The target is OR486, a synthetic construct: MPSEEEEKRRAKQVAKEKILEQNPSSKVQVRRVQKQGNTIRVELEITENGKKTNITVEVEKQGNTFTVKRITETVGSLEHHHHHH

The starting binder is an antibody Fv: VH: DVQLQESGPSLVKPSQTLSLTCSVTGDSITSDDWSWIRKFPGNRLEYMGYVDTDGNTYYNPSLKSRISITRDTSKNQYYLDLNSVTTEDTATYYCANDHLEYWGQGTLVTVSA VL: DIVLTQSPATLSVTPGNSVSLSCRASQSVERSLHWYQQKSHESPRLLIKYASYSESGIPSRFRGRGRGTRFRLSINSVETEDFGMYFCQQDLVSPDTFGGGTKLEIK

This is the structural model for those sequences.
């Protein structure tokens, strides 16, 4: 079983690559990583054309596989859920 | 914009501790992972380790018994300590953020008697 | 540790010509392979992240491709400012490792 540090590292990599897939010209910075059971929440700040957007990517660990389960965009004080595989 | 600057001695004697500081501006050090990388004579790069947003560390196993990475969030700085250095630790040392997007300018540290 | 083998070690090119640099991993690194440029007396500069995504501000003449164990960095119409060292780096499997570099020099 990977350590918590390795799990967080894998979750960050999966999340950043997923966001770059959808936003290839963006700059993506990880702001916070939190583990809750088999779910790892990766909070990202995305900069595109000078505008900053906060995104939370939920990554689920199943064995050695890390899969993006949900992407939530935060606009001001509101969260917007985006369905994603 | 994020900027990183290494500082510390350029000459260290064998068996001593090499201590370097990375000063970060343009972002809080609690908002990213922060790494140390070194480049040996002959252009070989080695990833040394990082400190994450929670203050936890990862170290390259080749250095694990000698390396310590710490941070001071009030100064927005993080640090490298490398114990028991030998001449084989002579290198240019770089600080960088996660995924190595921003690098400091590098500081050459020579280990000699 | 994952070994990244870069070839050729030195590549001589006349400005205006195009080149392709190779990086081969000893085991799959998926797409977690990144390319850096380092000119004399400068810090490394990230060019390409995750095999094929250009970092902001990188000229379009730099393009990356690959997945798994085989990766290439292409430079179309090499310019005089492109001469220097090029490194690949993987960060999928701890510890992170770098290739030995390719020196791009004027022919």
């Amino acid at each position: 079983m990977p350590s918590e540090e390795e799990e967080k590292r894998r979750a960050k990599q999966v999340a950043k690559e997923k966001i770059l897939e959808q936003n290839p010209s963006s700059k993506v910075q990880v702001r916070r990583v939190q583990k809750q059971g088999n779910t790892i929440r990766v909070e990202l700040e995305i900069t595109e054309n000078g505008k900053k957007t906060n995104i939370t990517v939920e990554v689920e660990k199943q064995g050695n596989t890390f899969t993006v389960k949900r992407i939530t965009e935060t606009v001001g004080s509101l969260e917007h859920h985006h369905h994603h595989h | 914009d994020v900027q990183l600057q290494e500082s510390g001695p350029s000459l260290v004697k064998p068996s001593q501790t090499l201590s370097l500081t990375c000063s970060v501006t343009g972002d809080s050090i609690t908002s990213d992972d922060w790494s140390w990388i070194r480049k040996f004579p002959g252009n070989r790069l080695e990833y040394m380790g990082y400190v994450d947003t929670d203050g936890n560390t990862y170290y390259n196993p080749s250095l694990k018994s000698r390396i310590s990475i710490t941070r001071d969030t009030s100064k927005n700085q993080y640090y490298l300590d490398l114990n028991s250095v030998t001449t084989e630790d002579t290198a240019t040392y770089y600080c960088a953020n996660d995924h190595l997007e921003y690098w400091g300018q590098g500081t050459l540290v020579t280990v000699s008697a | 540790d994952i070994v990244l083998t870069q070839s050729p070690a030195t590549l001589s090119v006349t400005p205006g010509n195009s080149v392709s640099l190779s990086c081969r991993a000893s085991q799959s690194v998926e797409r977690s392979l990144h390319w850096y440029q380092q000119k004399s007396h400068e810090s490394p500069r990230l060019l390409i992240k995750y095999a094929s995504y250009s970092e902001s501000g990188i000229p379009s003449r730099f393009r990356g491709r690959g997945r798994g164990t085989r990766f290439r960095l292409s430079i179309n119409s090499v310019e005089t400012e492109d001469f220097g060292m090029y490194f690949c780096q993987q960060d999928l499997v701890s510890p992170d490792t770098f290739g030995g570099g390719t020196k791009l020099e004027i022919k």

The site spans a helical stretch of the target, from Glu5 to Glu21, a short loop, and a strand from Lys27 to Val33. It is rich in lysine and arginine. At the start, heavy Asp27, heavy Asp33, heavy Asp54 and light Asp96 form salt bridges with target Arg31, Lys12, Lys8 and Arg9, respectively, while light Tyr50 and light Tyr53 rest against target Leu20.

Binder residues are always marked heavy or light, unmarked residues belong to the target, and numbering is sequential along each chain. All structures and binding effects here are computed predictions, not laboratory measurements. Each mutant is made from and compared with the incumbent, the best design so far.

## Mutant 1

What does heavy D32G + D33Y + D98E do to the starting design?

It is predicted to strengthen binding greatly and becomes the incumbent. Heavy Gly32 makes a backbone-to-backbone hydrogen bond with Arg31. Heavy Tyr33 trades the aspartate's salt bridge to Lys12 for packing against Val30 and Val33, while the longer heavy Glu98 takes over Lys12 and also touches Val30. The set probably helps by covering the strand's nonpolar surface while keeping the lysine paired, though no single change can be credited.

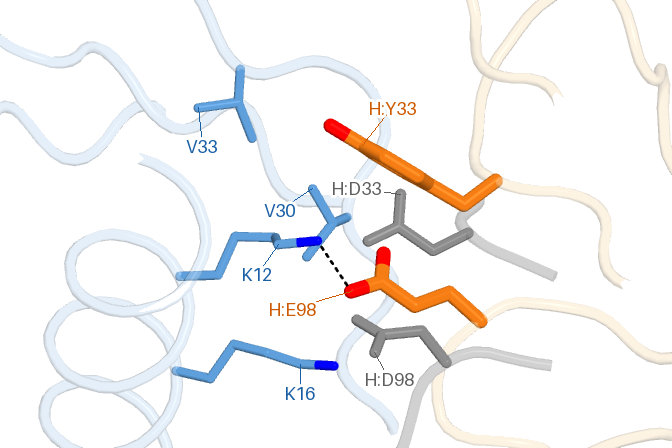
Heavy D33Y and heavy D98E are shown with target Lys12, Lys16, Val30 and Val33, with old side chains gray, new ones orange and target residues blue. Each close-up shows one of several predicted models, with close polar atoms joined by dashes; a bond that most other predictions lack is treated as absent in the text.

## Mutant 2

How does heavy D54N + light D96N fare?

It is far inferior by the score and is dropped. In the incumbent, heavy Asp54 pairs with Arg32 and light Asp96 with Arg9. Asparagine keeps their shape without their charge, so lost attraction is a plausible cause, but the mutant cannot be placed reliably on the target.

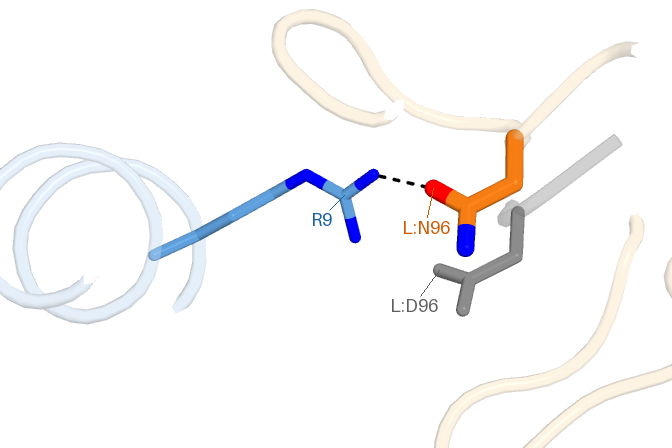
Light D96N is shown with target Arg9.

## Mutant 3

Where does heavy T53Y + H99S land?

It comes out ahead in the prediction, and both changes carry forward. Heavy Thr53 touched Arg32 and hydrogen-bonded to the Arg31 backbone; the tyrosine lies against both arginines and bonds to the Val33 backbone. Heavy Ser99 gives up the histidine's hydrogen bond to Lys16, and heavy Glu98 loses Lys12. Broader contact along the strand may outweigh those losses.

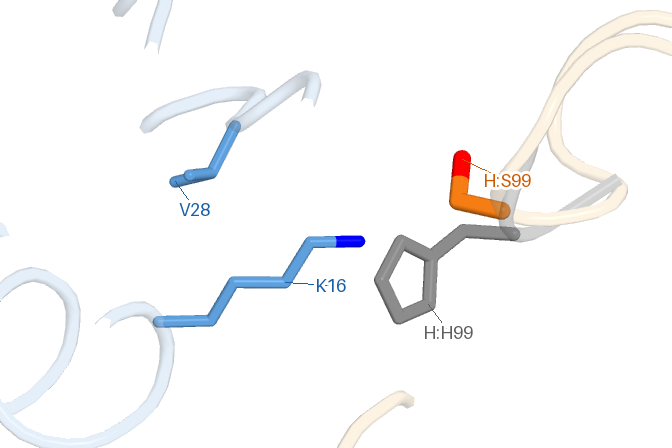
Heavy H99S is shown with target Lys16 and Val28.

## Mutant 4

What follows from heavy Y33N + light R31Q?

Predicted affinity is lower, so the incumbent stays. Heavy Tyr33 packed against Lys12 and Val30, whereas the small asparagine only grazes Lys12. Light Gln31 still touches Glu17 but cannot form the arginine's salt bridge. Either loss could be responsible.

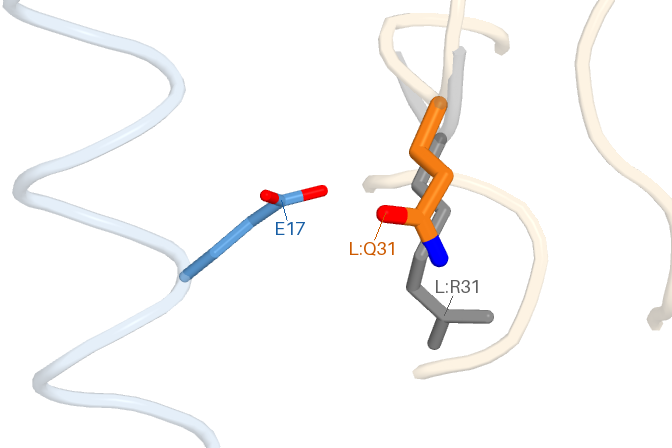
Light R31Q is shown with target Glu17.

## Mutant 5

How does heavy Y33T + heavy Y50K + light S94K compare?

It falls far behind in the prediction and is discarded. The changes remove the heavy Tyr33 ring from Lys12 and Val30, the heavy Tyr50 hydrogen bond to Glu5, and the small light Ser94 beside Arg9. Extra lysines may be repelled by this basic surface, but the modelled arrangement is too uncertain to show new contacts.

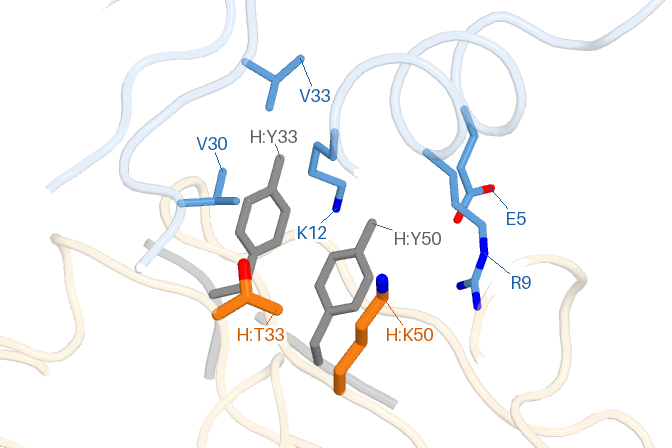
Heavy Y50K and heavy Y33T are shown with target Glu5, Arg9, Lys12, Val30 and Val33.

## Mutant 6

What is the effect of heavy S31Y + heavy Y50F + light Y53R?

The set is predicted to destabilize the complex severely and is not kept. Heavy Tyr31 gains packing against Arg31, but heavy Phe50 lacks the hydroxyl that bonded to Glu5. Light Arg53 retains contact with Leu20 and Glu21 and bonds to the Leu20 backbone, yet leaves Pro24. The missing hydroxyl, the lost ring over proline and the added positive charge are all possible causes.

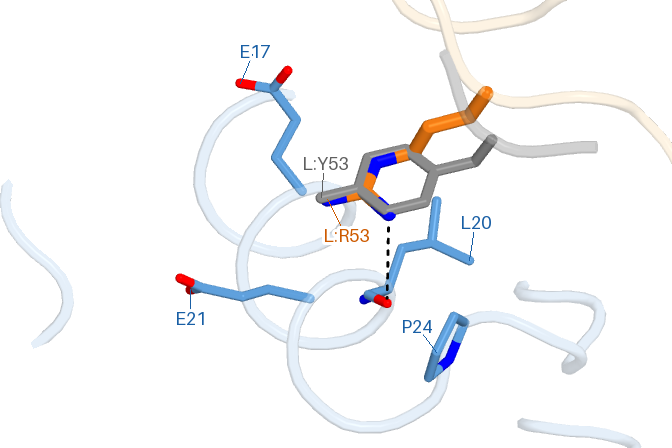
Light Y53R is shown with target Glu17, Leu20, Glu21 and Pro24.

## Mutant 7

What happens with heavy D54E + heavy E98D + light E55D?

Predicted affinity is about the same, and the incumbent remains. Each acid changes length but keeps its charge. Heavy Glu54 loses the Arg32 salt bridge, heavy Asp98 leaves Val30 but pairs with Lys12 as well as Lys16, and light Asp55 keeps Lys27. Gains and losses may cancel.

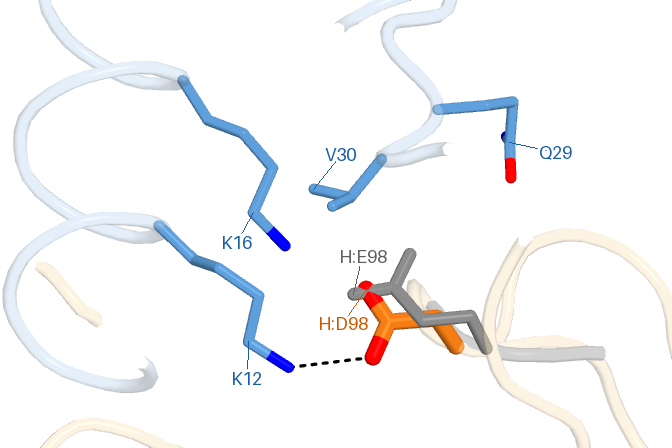
Heavy E98D is shown with target Lys12, Lys16, Gln29 and Val30.

## Mutant 8

How does heavy S31L + heavy E98D + light D91T perform?

It is roughly level by the score and is not adopted. Heavy Leu31 reaches Arg31 and Arg32, where serine made little contact, and light Thr91 adds hydrogen bonding to Gln13. Heavy Asp98 again exchanges Val30 for Lys12. Meanwhile light Glu30 and light Tyr50 lose contacts with Gln13, perhaps offsetting the gains.

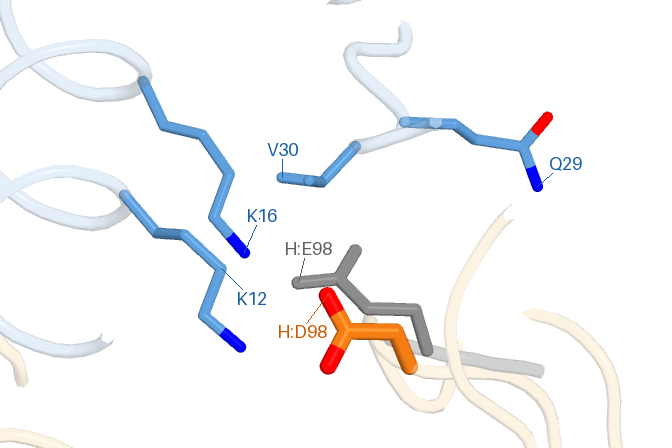
Heavy E98D is shown among target Lys12, Lys16, Gln29 and Val30.

## Mutant 9

What comes of heavy Y53N + N97E + E101N?

These changes are predicted to weaken binding and are dropped. Heavy Asn53 still touches Arg32 but loses the tyrosine's contacts with Arg31 and Val33. Neutral heavy Asn101 gives up a salt bridge to Lys27, while heavy Glu97, like its predecessor, only brushes Gln29. A looser hold on both ends of the strand is the likely cause.

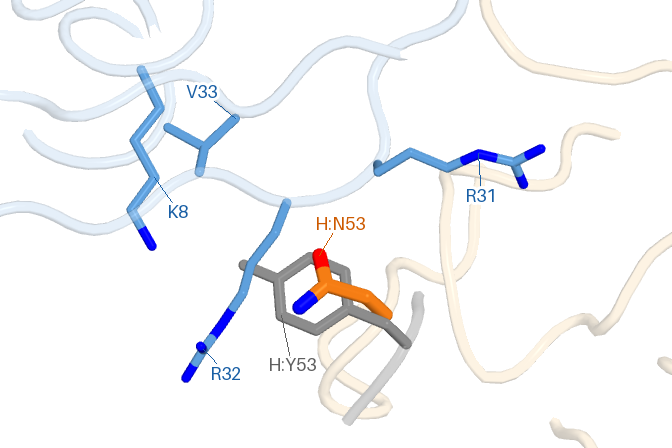
Heavy Y53N is shown with target Lys8, Arg31, Arg32 and Val33.

## Mutant 10

Where does heavy Y53K + light S94E stand?

Predicted affinity is much lower, leaving the incumbent in place. Light Glu94 adds a salt bridge to Arg9, which serine merely touched. However, heavy Lys53 loses the contacts with Arg31 and Val33 and puts a positive charge beside Arg32, whose salt bridge to heavy Asp54 disappears. That disruption probably outweighs the new pairing.

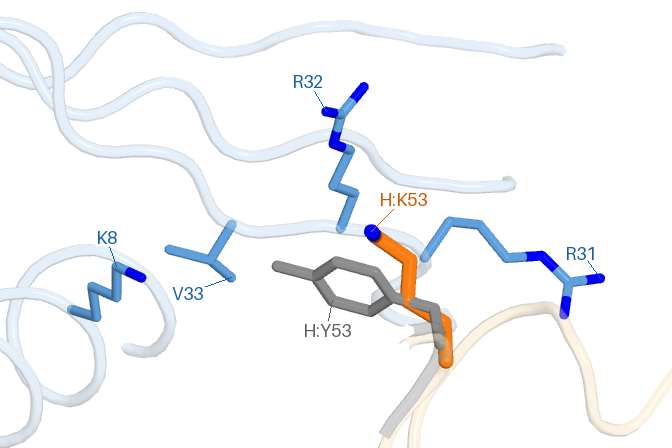
Heavy Y53K is shown with target Lys8, Arg31, Arg32 and Val33.

## Mutant 11

What does light R31Y + L92Q do?

Predicted binding is essentially unchanged, and neither change is kept. Light Tyr31 touches Glu17 without a salt bridge, and light Gln92 loses the leucine's packing against Arg10. The Glu17 bridge thus seems dispensable, which points tentatively to heavy Y33N as the costlier change in mutant 4.

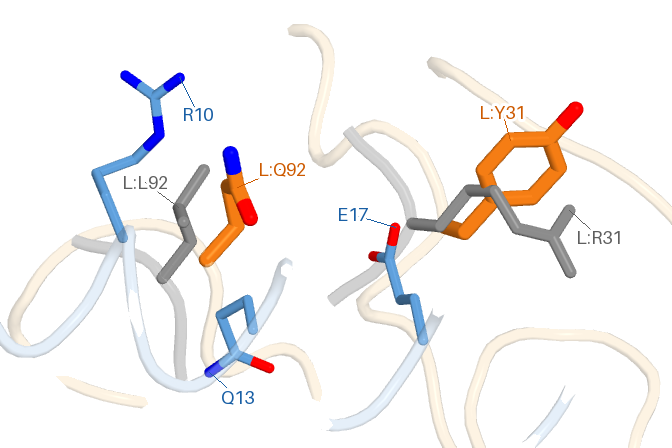
Light L92Q and light R31Y are shown with target Arg10, Gln13 and Glu17.

## Mutant 12

How does heavy Y102F + light L92I + light D96Y turn out?

The mutant is inferior by the score and is set aside. Light Tyr96 lies against Arg9 but cannot replace the aspartate's salt bridge. Light Ile92 trades Arg10 packing for a backbone hydrogen bond to Arg9, and heavy position 102 stays peripheral. Together with mutant 2, this suggests that Arg9 favors an acid at light 96, although neither mutant isolates it.

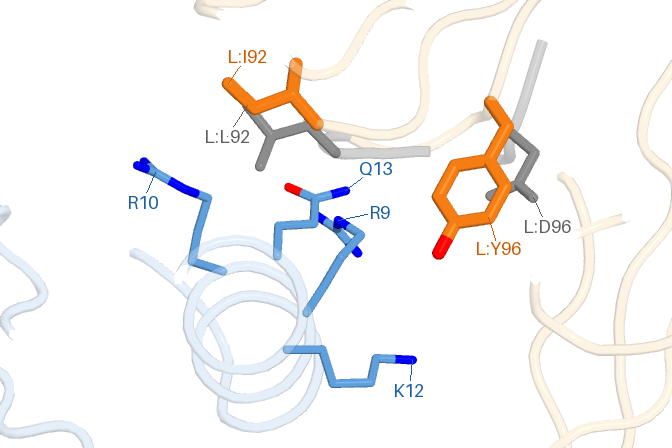
Light L92I and light D96Y are shown with target Arg9, Arg10, Lys12 and Gln13.

## Mutant 13

What results from light S32E + S54T + V93F?

The trio is predicted to destabilize the complex, so the incumbent holds. Light Glu32 touches Gln13 without the serine's hydrogen bond and sits near the likewise negative Glu17. Light positions 54 and 93 make little target contact before or after. Local repulsion is a reasonable explanation, since even a largely basic site has acidic patches.

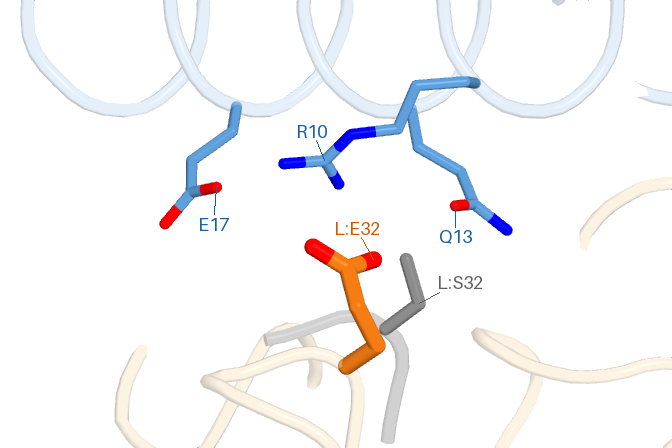
Light S32E is shown with target Arg10, Gln13 and Glu17.

## Mutant 14

How does heavy D27T + S31K + Y58Q compare?

It comes out about even in the prediction and is not carried forward. Heavy Thr27 loses the aspartate's bonds to Gln29 and Arg31. In exchange, heavy Lys31 settles against Arg31, heavy Gln58 meets Glu5, and heavy Glu101 bonds to Gln29. The contacts of heavy Asp27 appear to be replaceable.

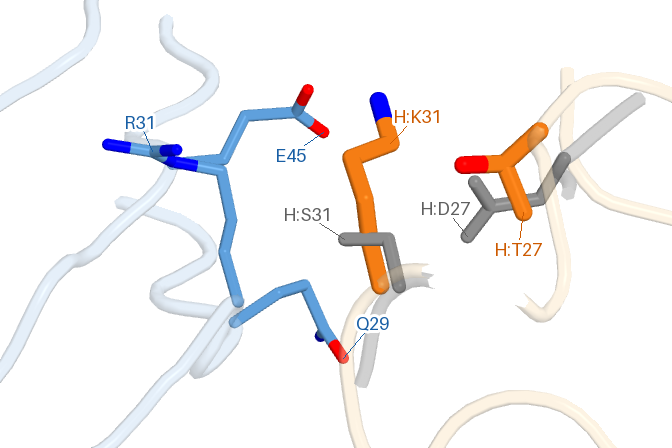
Heavy S31K and heavy D27T are shown with target Gln29, Arg31 and Glu45.

## Mutant 15

What happens with heavy E101D + light D91N + light L92Y?

Predicted affinity is higher, making this the incumbent. The shorter heavy Asp101 keeps the Lys27 salt bridge and adds a hydrogen bond to Gln29. Light Asn91 bonds through its backbone to Gln13 as well as Arg9. Light Tyr92 packs against Arg10 as leucine did and also hydrogen-bonds to it. These additions probably outweigh light Glu30's lost contacts with Arg10 and Gln13, though their shares are unknown.

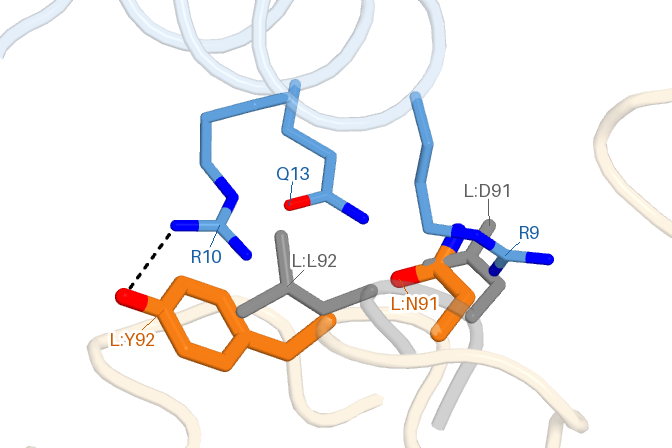
Light L92Y and light D91N are shown with target Arg9, Arg10 and Gln13.

## Mutant 16

How does heavy G32F + D54E + S99V fare?

It comes out behind in the prediction and is dropped. Heavy Phe32 keeps the backbone bond to Arg31 and adds packing along the strand and against Glu45. Heavy Glu54 again loses Arg32, and heavy Val99 touches Gln29 without the serine's hydrogen bond. Heavy Asp27 also loses Arg31, and heavy Tyr33 loses Val33. Because heavy D54E was tolerated in mutant 7, the added bulk or lost hydroxyl may matter more.

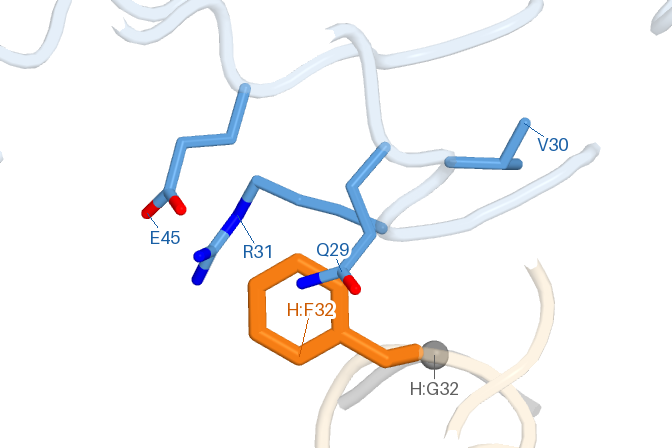
Heavy G32F is shown with target Gln29, Val30, Arg31 and Glu45.

## Mutant 17

What is the effect of heavy D101E + light S56F + light N91F?

Binding is predicted to weaken, and the incumbent stays. Heavy Glu101 still pairs with Lys27, but both it and heavy Ser99 now lack hydrogen bonds to Gln29. Light Phe56 touches Lys27 as serine did, and light Phe91 keeps its backbone bonds while adding packing against Gln13. The new rings apparently do not make up for the losses around Gln29.

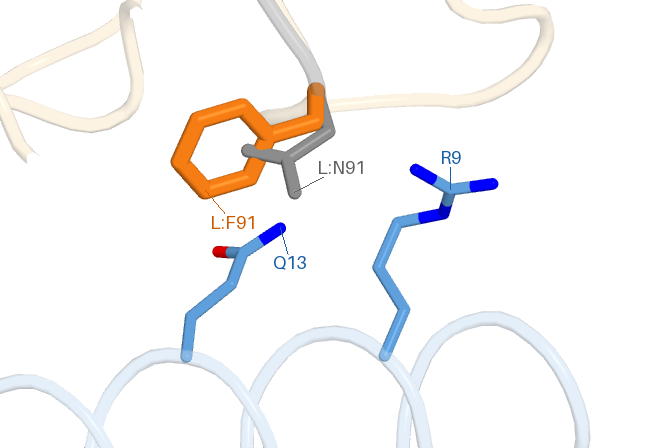
Light N91F is shown with target Arg9 and Gln13.

## The best design and its lessons

Mutant 15 is the best overall, with far higher predicted affinity than the start. It carries heavy D32G + D33Y + T53Y + D98E + H99S + E101D and light D91N + L92Y, and its interface is modelled with confidence.

Its sequence is: VH: DVQLQESGPSLVKPSQTLSLTCSVTGDSITSGYWSWIRKFPGNRLEYMGYVDYDGNTYYNPSLKSRISITRDTSKNQYYLDLNSVTTEDTATYYCANESLDYWGQGTLVTVSA VL: DIVLTQSPATLSVTPGNSVSLSCRASQSVERSLHWYQQKSHESPRLLIKYASYSESGIPSRFRGRGRGTRFRLSINSVETEDFGMYFCQQNYVSPDTFGGGTKLEIK

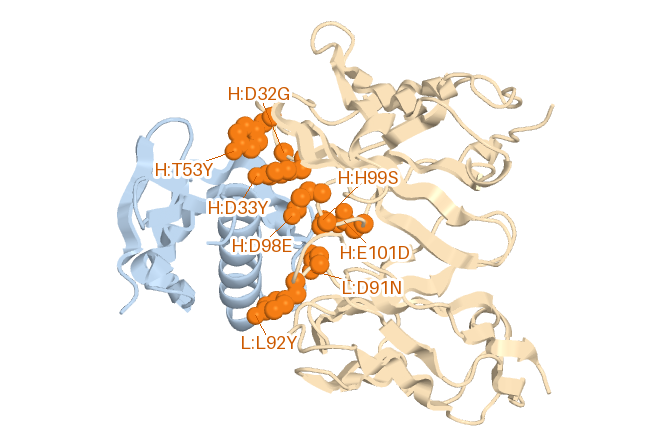
The whole final complex is shown with the target pale blue, the binder pale orange and side chains that differ from the start as orange spheres.

Because changes always came in groups, preferences at single positions are inferences. Along the target strand, the predictions favor a small heavy Gly32 bonding to the Arg31 backbone, heavy Tyr33 over Lys12, Val30 and Val33, and heavy Tyr53 against Arg31 and Arg32. They also favor short polar partners for Gln29, namely heavy Ser99 and heavy Asp101.

Acids are favored where they face basic residues: light Asp96 at Arg9, heavy Asp54 at Arg32, heavy Asp101 at Lys27, and either acid at heavy 98 for Lys16. Along the helix and loop, the favored arrangement keeps heavy Tyr50 near Glu5, light Tyr92 on Arg10, light Asn91 bonding to Arg9 and Gln13, and light Tyr50 and light Tyr53 around Leu20.

The predictions disfavor replacing the tyrosines at heavy 33, 50 and 53 or light 53, neutralizing the acids facing Arg9, Lys27 and Arg32, and placing like charges beside Arg32 or Glu17. Extra bulk is also disfavored when it comes at the expense of hydrogen bonds to Gln29.